The target is a cellular retinoic acid binding protein from Hypocreales.

Target sequence: MQDVIVGKYRLSKTENFDAFLAEIGLGYIKRKLAQSTSPEITITRDGDRWTMVTSSALSTSEITFALGEDFPEDRQDGVSVTSNISADGNTTWTQTQKPGDGKDVTIVREFGERELRVTSTVGGVTANRVYERI

Starting nanobody, numbered sequentially along the chain: QVQLQESGGGLVQPGGSLRLSCIASGRTSNIVFMGWFRQVPGKERTFVSGIILIFDRTYYVNSVKGRFTISRDRAKNTVYLQMNSLKPEDTAVYYCAAIKYNYKADYWGQGTQVTVSS

All structures and binding outcomes here are computed predictions, not measurements.

## Candidate 1: position 59

Tryptophan in place of Tyr59, in the binder's CDR2 loop, has a neutral influence on predicted binding. The tyrosine only grazes Lys32 and Ser36 on a target helix, while the larger tryptophan rests against Lys32. That closer contact brings no clear gain, so the starting design remains the parent sequence.

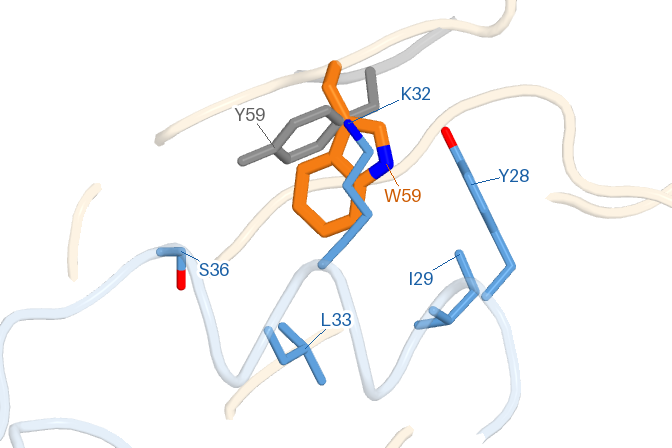
Tryptophan (orange) in place of binder Tyr59 (gray), with target residues including Lys32, Leu33 and Ser36 in blue. Only one of the repeated predictions is pictured each time, with dashes for its possible hydrogen bonds; the discussion ignores those that don't recur across predictions.

## Candidate 2: position 103

The variant with arginine in place of Tyr103, in CDR3, looks like a far worse binder than the parent sequence in the predictions. The tyrosine lies against target Lys30, Leu33, Leu58, Ser59 and Gln76, and its backbone hydrogen-bonds to Lys30. With arginine, no reliable complex emerges, perhaps because a broad ring gives way to a positive charge beside a lysine. Tyr103 stays.

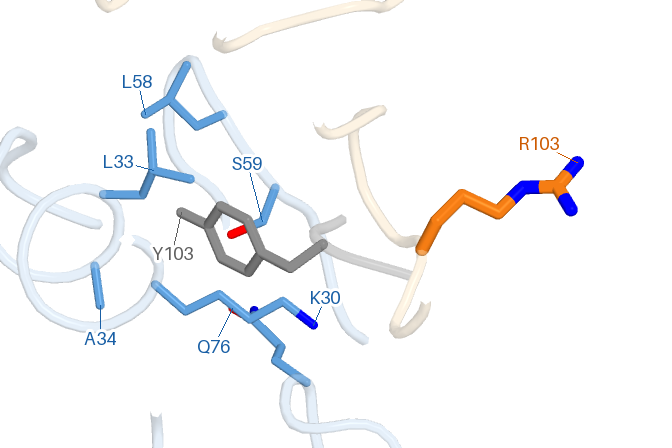
Arginine in place of binder Tyr103, overlaid on the parent's pose, with target Lys30, Leu33, Leu58 and Gln76.

## Candidate 3: position 102

Our calculations indicate that arginine in place of Asn102, in CDR3, disfavors complex formation. The asparagine makes a backbone-to-backbone hydrogen bond with target Leu58, touches Ser59 and hydrogen-bonds to the backbone of Thr60. The variant cannot be placed with confidence and is dropped. Arginine may be too long for such close polar pairing.

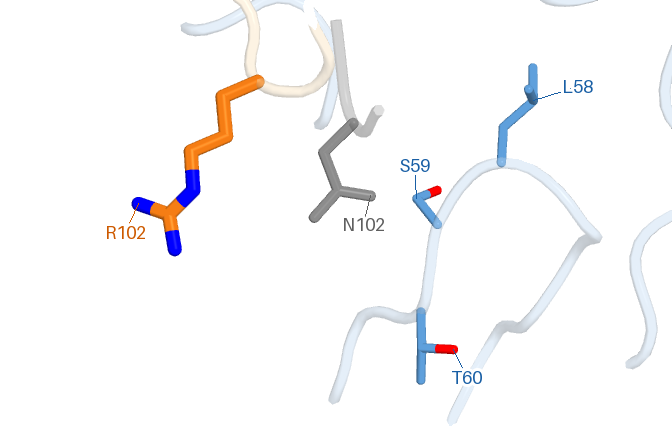
Arginine in place of binder Asn102, with target Leu58, Ser59 and Thr60.

## Candidate 4: positions 32, 59 and 101

When introduced together into this binder, isoleucine in place of Val32, tryptophan in place of Tyr59 and phenylalanine in place of Tyr101 improve predicted binding. In CDR1, Ile32 keeps valine's contact with target Leu58, while in CDR2, Trp59 again meets target Lys32. In CDR3, Phe101 gives up tyrosine's hydrogen bonds to target Thr60 and lies along Leu58, Ser59 and Thr60.

A more nonpolar surface around the target's Leu58 may be what helps. The tryptophan is neutral alone and the other two changes are not tested separately, so none can take the credit. All three enter the parent sequence.

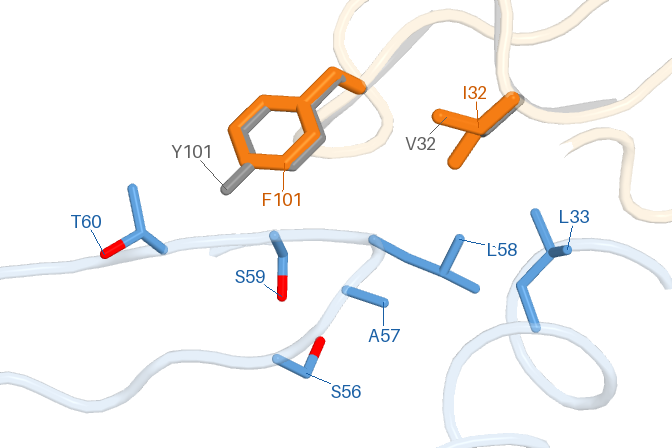
Phenylalanine in place of binder Tyr101 and isoleucine in place of Val32, with target Leu33, Leu58, Ser59 and Thr60.

## Candidate 5: position 33

The variant with glutamine in place of Phe33, in CDR1, probably binds far worse, according to the predictions. The phenylalanine covers Ile29 and Leu33 on the target helix, and the variant has no dependable binding pose. A polar amide is likely a poor partner for these two greasy side chains. The change is discarded.

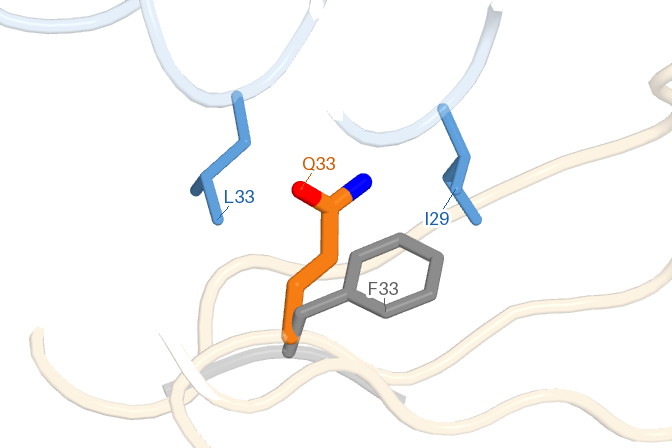
Glutamine in place of binder Phe33, with target Ile29 and Leu33.

## Candidate 6: positions 55, 99 and 101

If this binder is given glutamine in place of Phe55, tyrosine in place of Ile99 and tyrosine in place of Phe101, the target is expected to find it a far looser partner. In the parent sequence, Phe55 of CDR2 touches target Thr37 and Ala57, Ile99 of CDR3 meets target Ile29, Lys30 and Leu33, and Phe101 spans target Leu58 to Thr60.

The variant yields no trustworthy structure. Since the starting design tolerates Tyr101, added polarity at 55 or bulk at 99 seems the likelier cause, but the effects cannot be separated. None of the changes is kept.

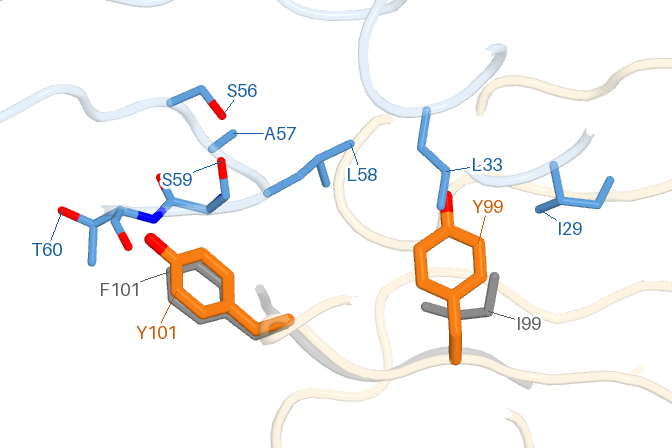
Tyrosines in place of binder Phe101 and Ile99, overlaid on the parent's pose, with target Ile29, Leu33, Leu58 and Thr60.

## Candidate 7: position 57

Threonine in place of Arg57, within the binder's CDR2, is predicted to favor binding. The arginine hydrogen-bonds to the backbone of target Ser36, whereas threonine makes no lasting contact with the target. Nearby, however, binder Trp59 gains a contact with target Leu33. The shorter side chain may let the tryptophan settle against the helix, a gain that could outweigh the lost hydrogen bond. Thr57 joins the parent sequence.

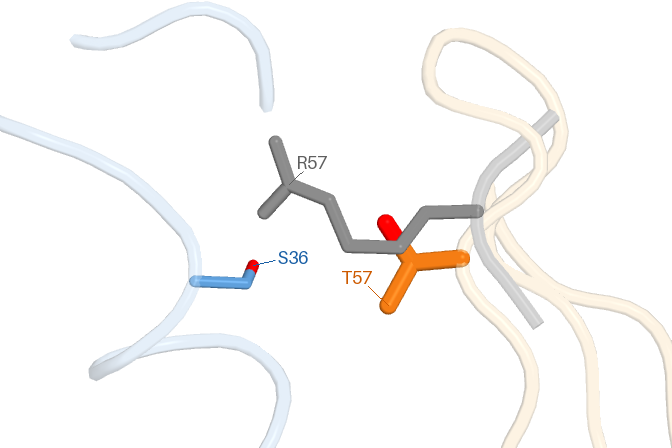
Threonine in place of binder Arg57, with target Ser36.

## Candidate 8: position 32

As modelled, the variant with leucine in place of Ile32 looks like a much worse binder than the parent sequence. Isoleucine leans on target Leu58, but with leucine the binder's placement becomes uncertain. The contacts do not explain so large an effect from an isomer. Valine and isoleucine both branch next to the backbone, and CDR1 may need that shape. Ile32 stays.

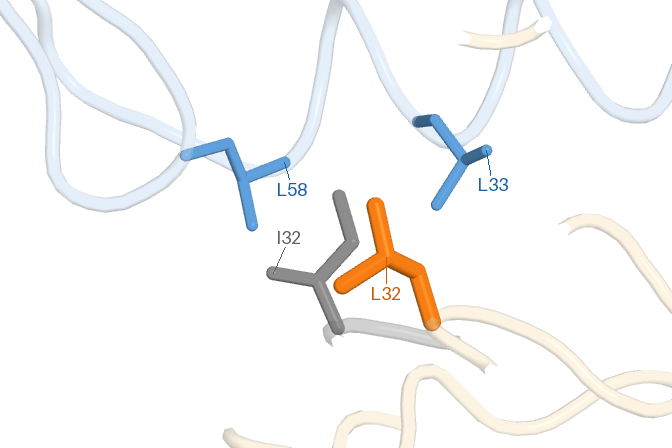
Leucine in place of binder Ile32, with target Leu33 and Leu58.

## Candidate 9: position 102

Our calculations indicate that glutamine in place of binder Asn102 strongly disfavors complex formation. The asparagine is hydrogen-bonded to the target backbone at Leu58 and Thr60, while the variant finds no convincing pose. Glutamine offers the same amide one carbon farther out. Taken with the arginine result, this suggests that length matters here, and Asn102 is retained.

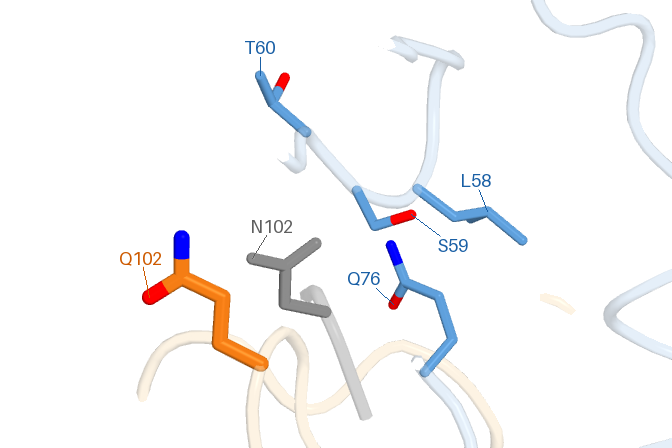
Glutamine in place of binder Asn102, with target Leu58, Ser59, Thr60 and Gln76.

## Candidate 10: positions 33, 101 and 103

When introduced into this binder, asparagine in place of Phe33, tyrosine in place of Phe101 and arginine in place of Tyr103 severely impair predicted binding. The three original rings cover the target from Ile29 and Leu33 across to Leu58 and Thr60, and the variant's contacts cannot be reliably assigned. Arg103 and an amide at 33 have each fared badly alone, so either might be enough to explain the loss. The parent sequence stands.

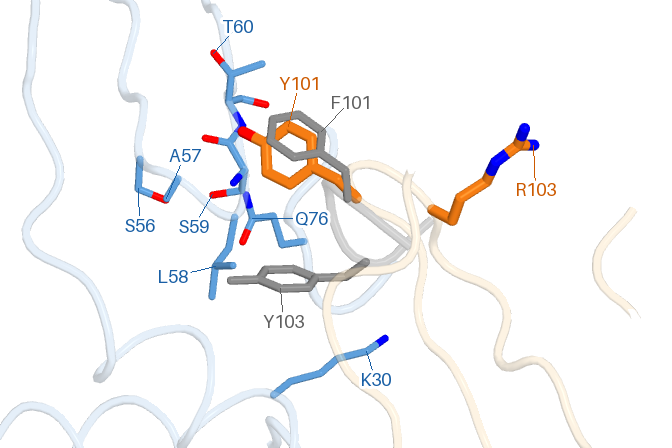
Arginine in place of binder Tyr103 and tyrosine in place of Phe101, overlaid on the parent's pose, with target Lys30, Leu58, Thr60 and Gln76.

## Candidate 11: positions 32, 103 and 106

The variant with leucine in place of Ile32, glutamate in place of Tyr103 and leucine in place of Asp106 is expected to bind far worse. In the parent sequence, Ile32 meets target Leu58, and Tyr103 meets target Lys30, Leu33, Ser59 and Gln76. Asp106 of CDR3, salt-bridged to target Lys30 in the starting design, only brushes it here.

No credible complex is modelled, and the changes are dropped. Leu32 is already very damaging alone, so we learn little about the other two.

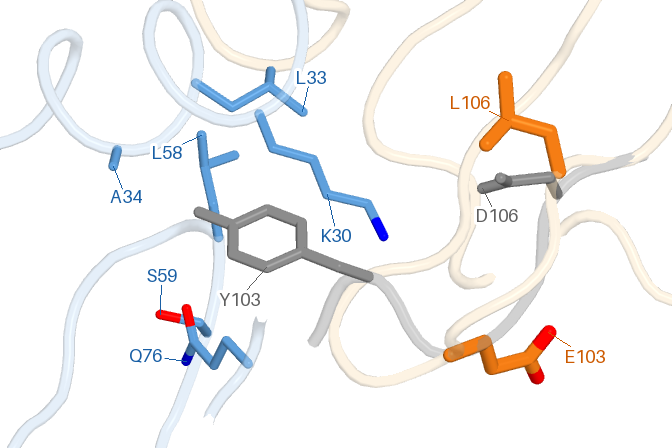
Glutamate in place of binder Tyr103 and leucine in place of Asp106, overlaid on the parent's pose, with target Lys30, Leu33, Leu58 and Gln76.

## Candidate 12: position 101

If glutamine is engineered into this binder in place of Phe101, the target is predicted to find it a much looser partner. The ring lies along target Leu58, Ser59 and Thr60, where a loop runs into a strand, but glutamine only skims Ala57 and Leu58. A flexible polar chain apparently cannot replace that flat surface. Phe101 stays.

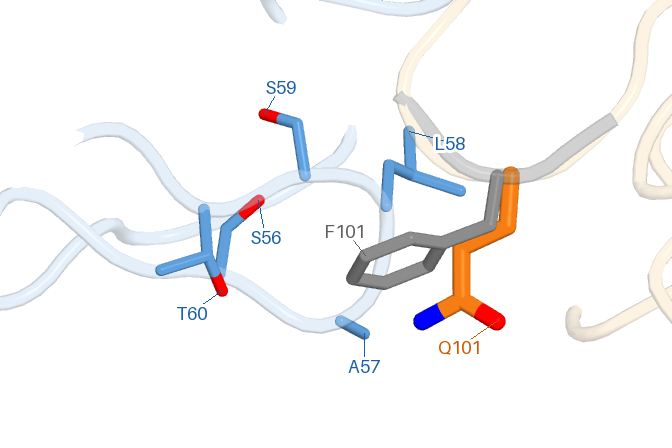
Glutamine in place of binder Phe101, with target Ser56 through Thr60.

## Candidate 13: position 33

Tryptophan in place of Phe33, within the binder's CDR1, favors binding in the calculations. It covers the same target pair, Ile29 and Leu33, while binder Ile52 loses its contact with target Leu58. No new partner accounts for the gain, but the larger ring may bury the hydrophobic patch more fully, which would fit glutamine's poor showing here. Trp33 is carried forward.

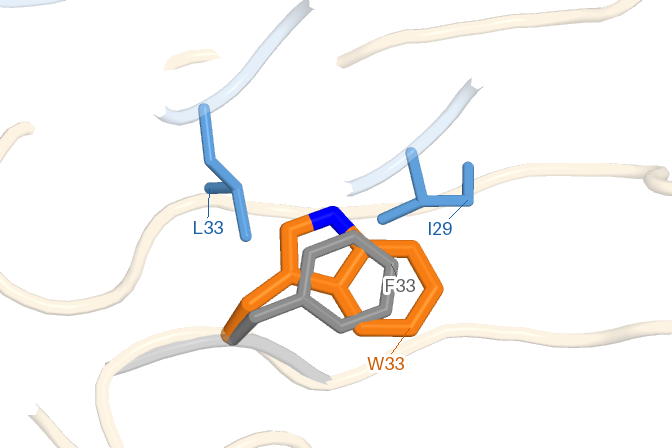
Tryptophan in place of binder Phe33, with target Ile29 and Leu33.

## Candidate 14: position 103

In the predictions, the variant with phenylalanine in place of Tyr103 looks like neither a better nor a worse binder than the parent sequence. It keeps the backbone hydrogen bond to target Lys30 and the packing against Lys30, Leu33, Ala34 and Leu58, losing only Ser59 and Gln76. Set beside the arginine result, this suggests that the ring matters more than its hydroxyl. The parent sequence keeps tyrosine.

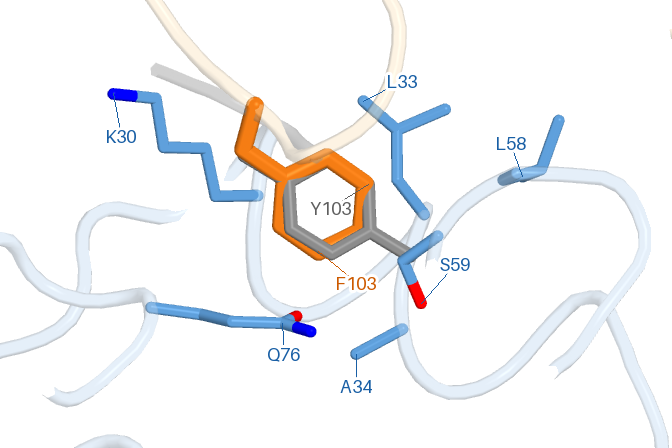
Phenylalanine in place of binder Tyr103, with target Lys30, Leu33, Ala34, Leu58, Ser59 and Gln76.

## Candidate 15: position 54

Our calculations indicate that valine in place of Ile54, in CDR2, is neutral toward complex formation. Isoleucine reaches both Ala57 and Leu58 on the target loop, and the smaller valine reaches only Leu58. That contact with Ala57 seems dispensable, but with nothing gained, Ile54 stays in the binder.

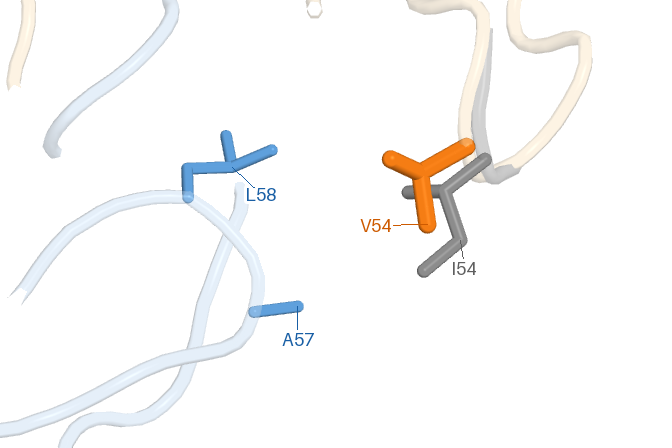
Valine in place of binder Ile54, with target Ala57 and Leu58.

## Candidate 16: position 99

When introduced into this binder, alanine in place of Ile99 sharply impairs predicted binding. The isoleucine presses on target Ile29 and Leu33, and the variant has no well-defined position on the target. Alanine's lone methyl group probably leaves a gap over the helix. The change is not kept.

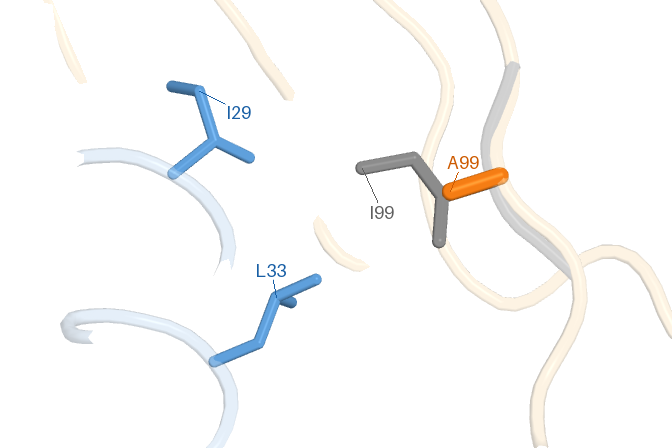
Alanine in place of binder Ile99, overlaid on the parent's pose, with target Ile29 and Leu33.

## Candidate 17: position 101

The variant with leucine in place of binder Phe101 probably binds far worse, by these calculations. Leucine still touches target Leu58 but loses the ring's contacts with Ser59 and Thr60. With both leucine and glutamine faring badly, the site appears to call for an aromatic ring, beyond simple hydrophobicity. Phe101 remains.

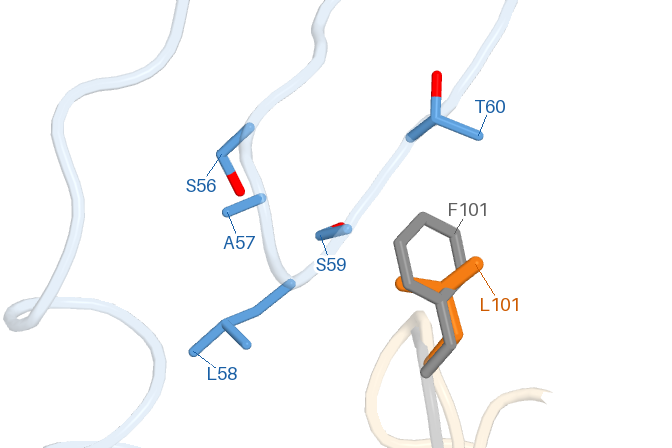
Leucine in place of binder Phe101, with target Ser56 through Thr60.

## What the predictions favor

The best design is candidate 13, which is predicted to bind far better than the starting nanobody and has a confidently modelled interface. It carries Ile32, Trp33, Thr57, Trp59 and Phe101.

Final sequence: QVQLQESGGGLVQPGGSLRLSCIASGRTSNIIWMGWFRQVPGKERTFVSGIILIFDTTWYVNSVKGRFTISRDRAKNTVYLQMNSLKPEDTAVYYCAAIKFNYKADYWGQGTQVTVSS

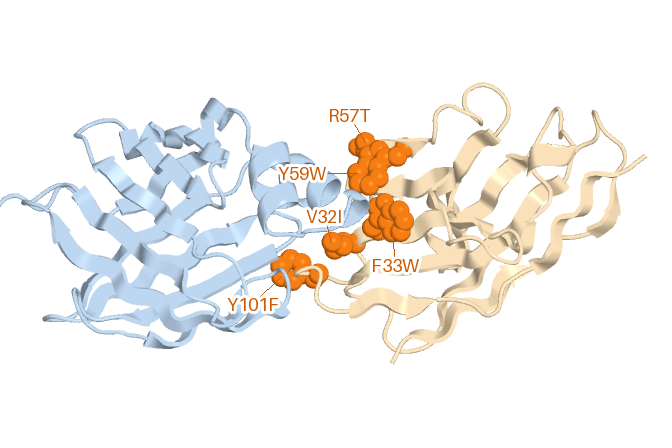
The final complex, with the target in pale blue, the binder in pale orange and the side chains that differ from the start as orange spheres.

The predictions favor a binder that covers two hydrophobic features of the target. The first is the helix face bearing Ile29 and Leu33, best met by a large aromatic at binder position 33 and a substantial aliphatic side chain at 99. The binder's Ile52, Trp59 and framework residues Phe37 and Phe47 complete that cover, and threonine does better than arginine at 57.

The second is the target loop around Leu58. Here the binder does best with an aromatic ring at 101, a short asparagine at 102 to bond with the target backbone, and isoleucine or valine at 32 and 54, with Phe55 alongside. Tyrosine or phenylalanine at 103 bridges the two features, and binder Asp106 pairs with target Lys30.

The changes to avoid, on these predictions, are polar or charged replacements for the binder's rings at 33, 101 and 103, longer side chains at 102, alanine at 99, and leucine at either 32 or 101.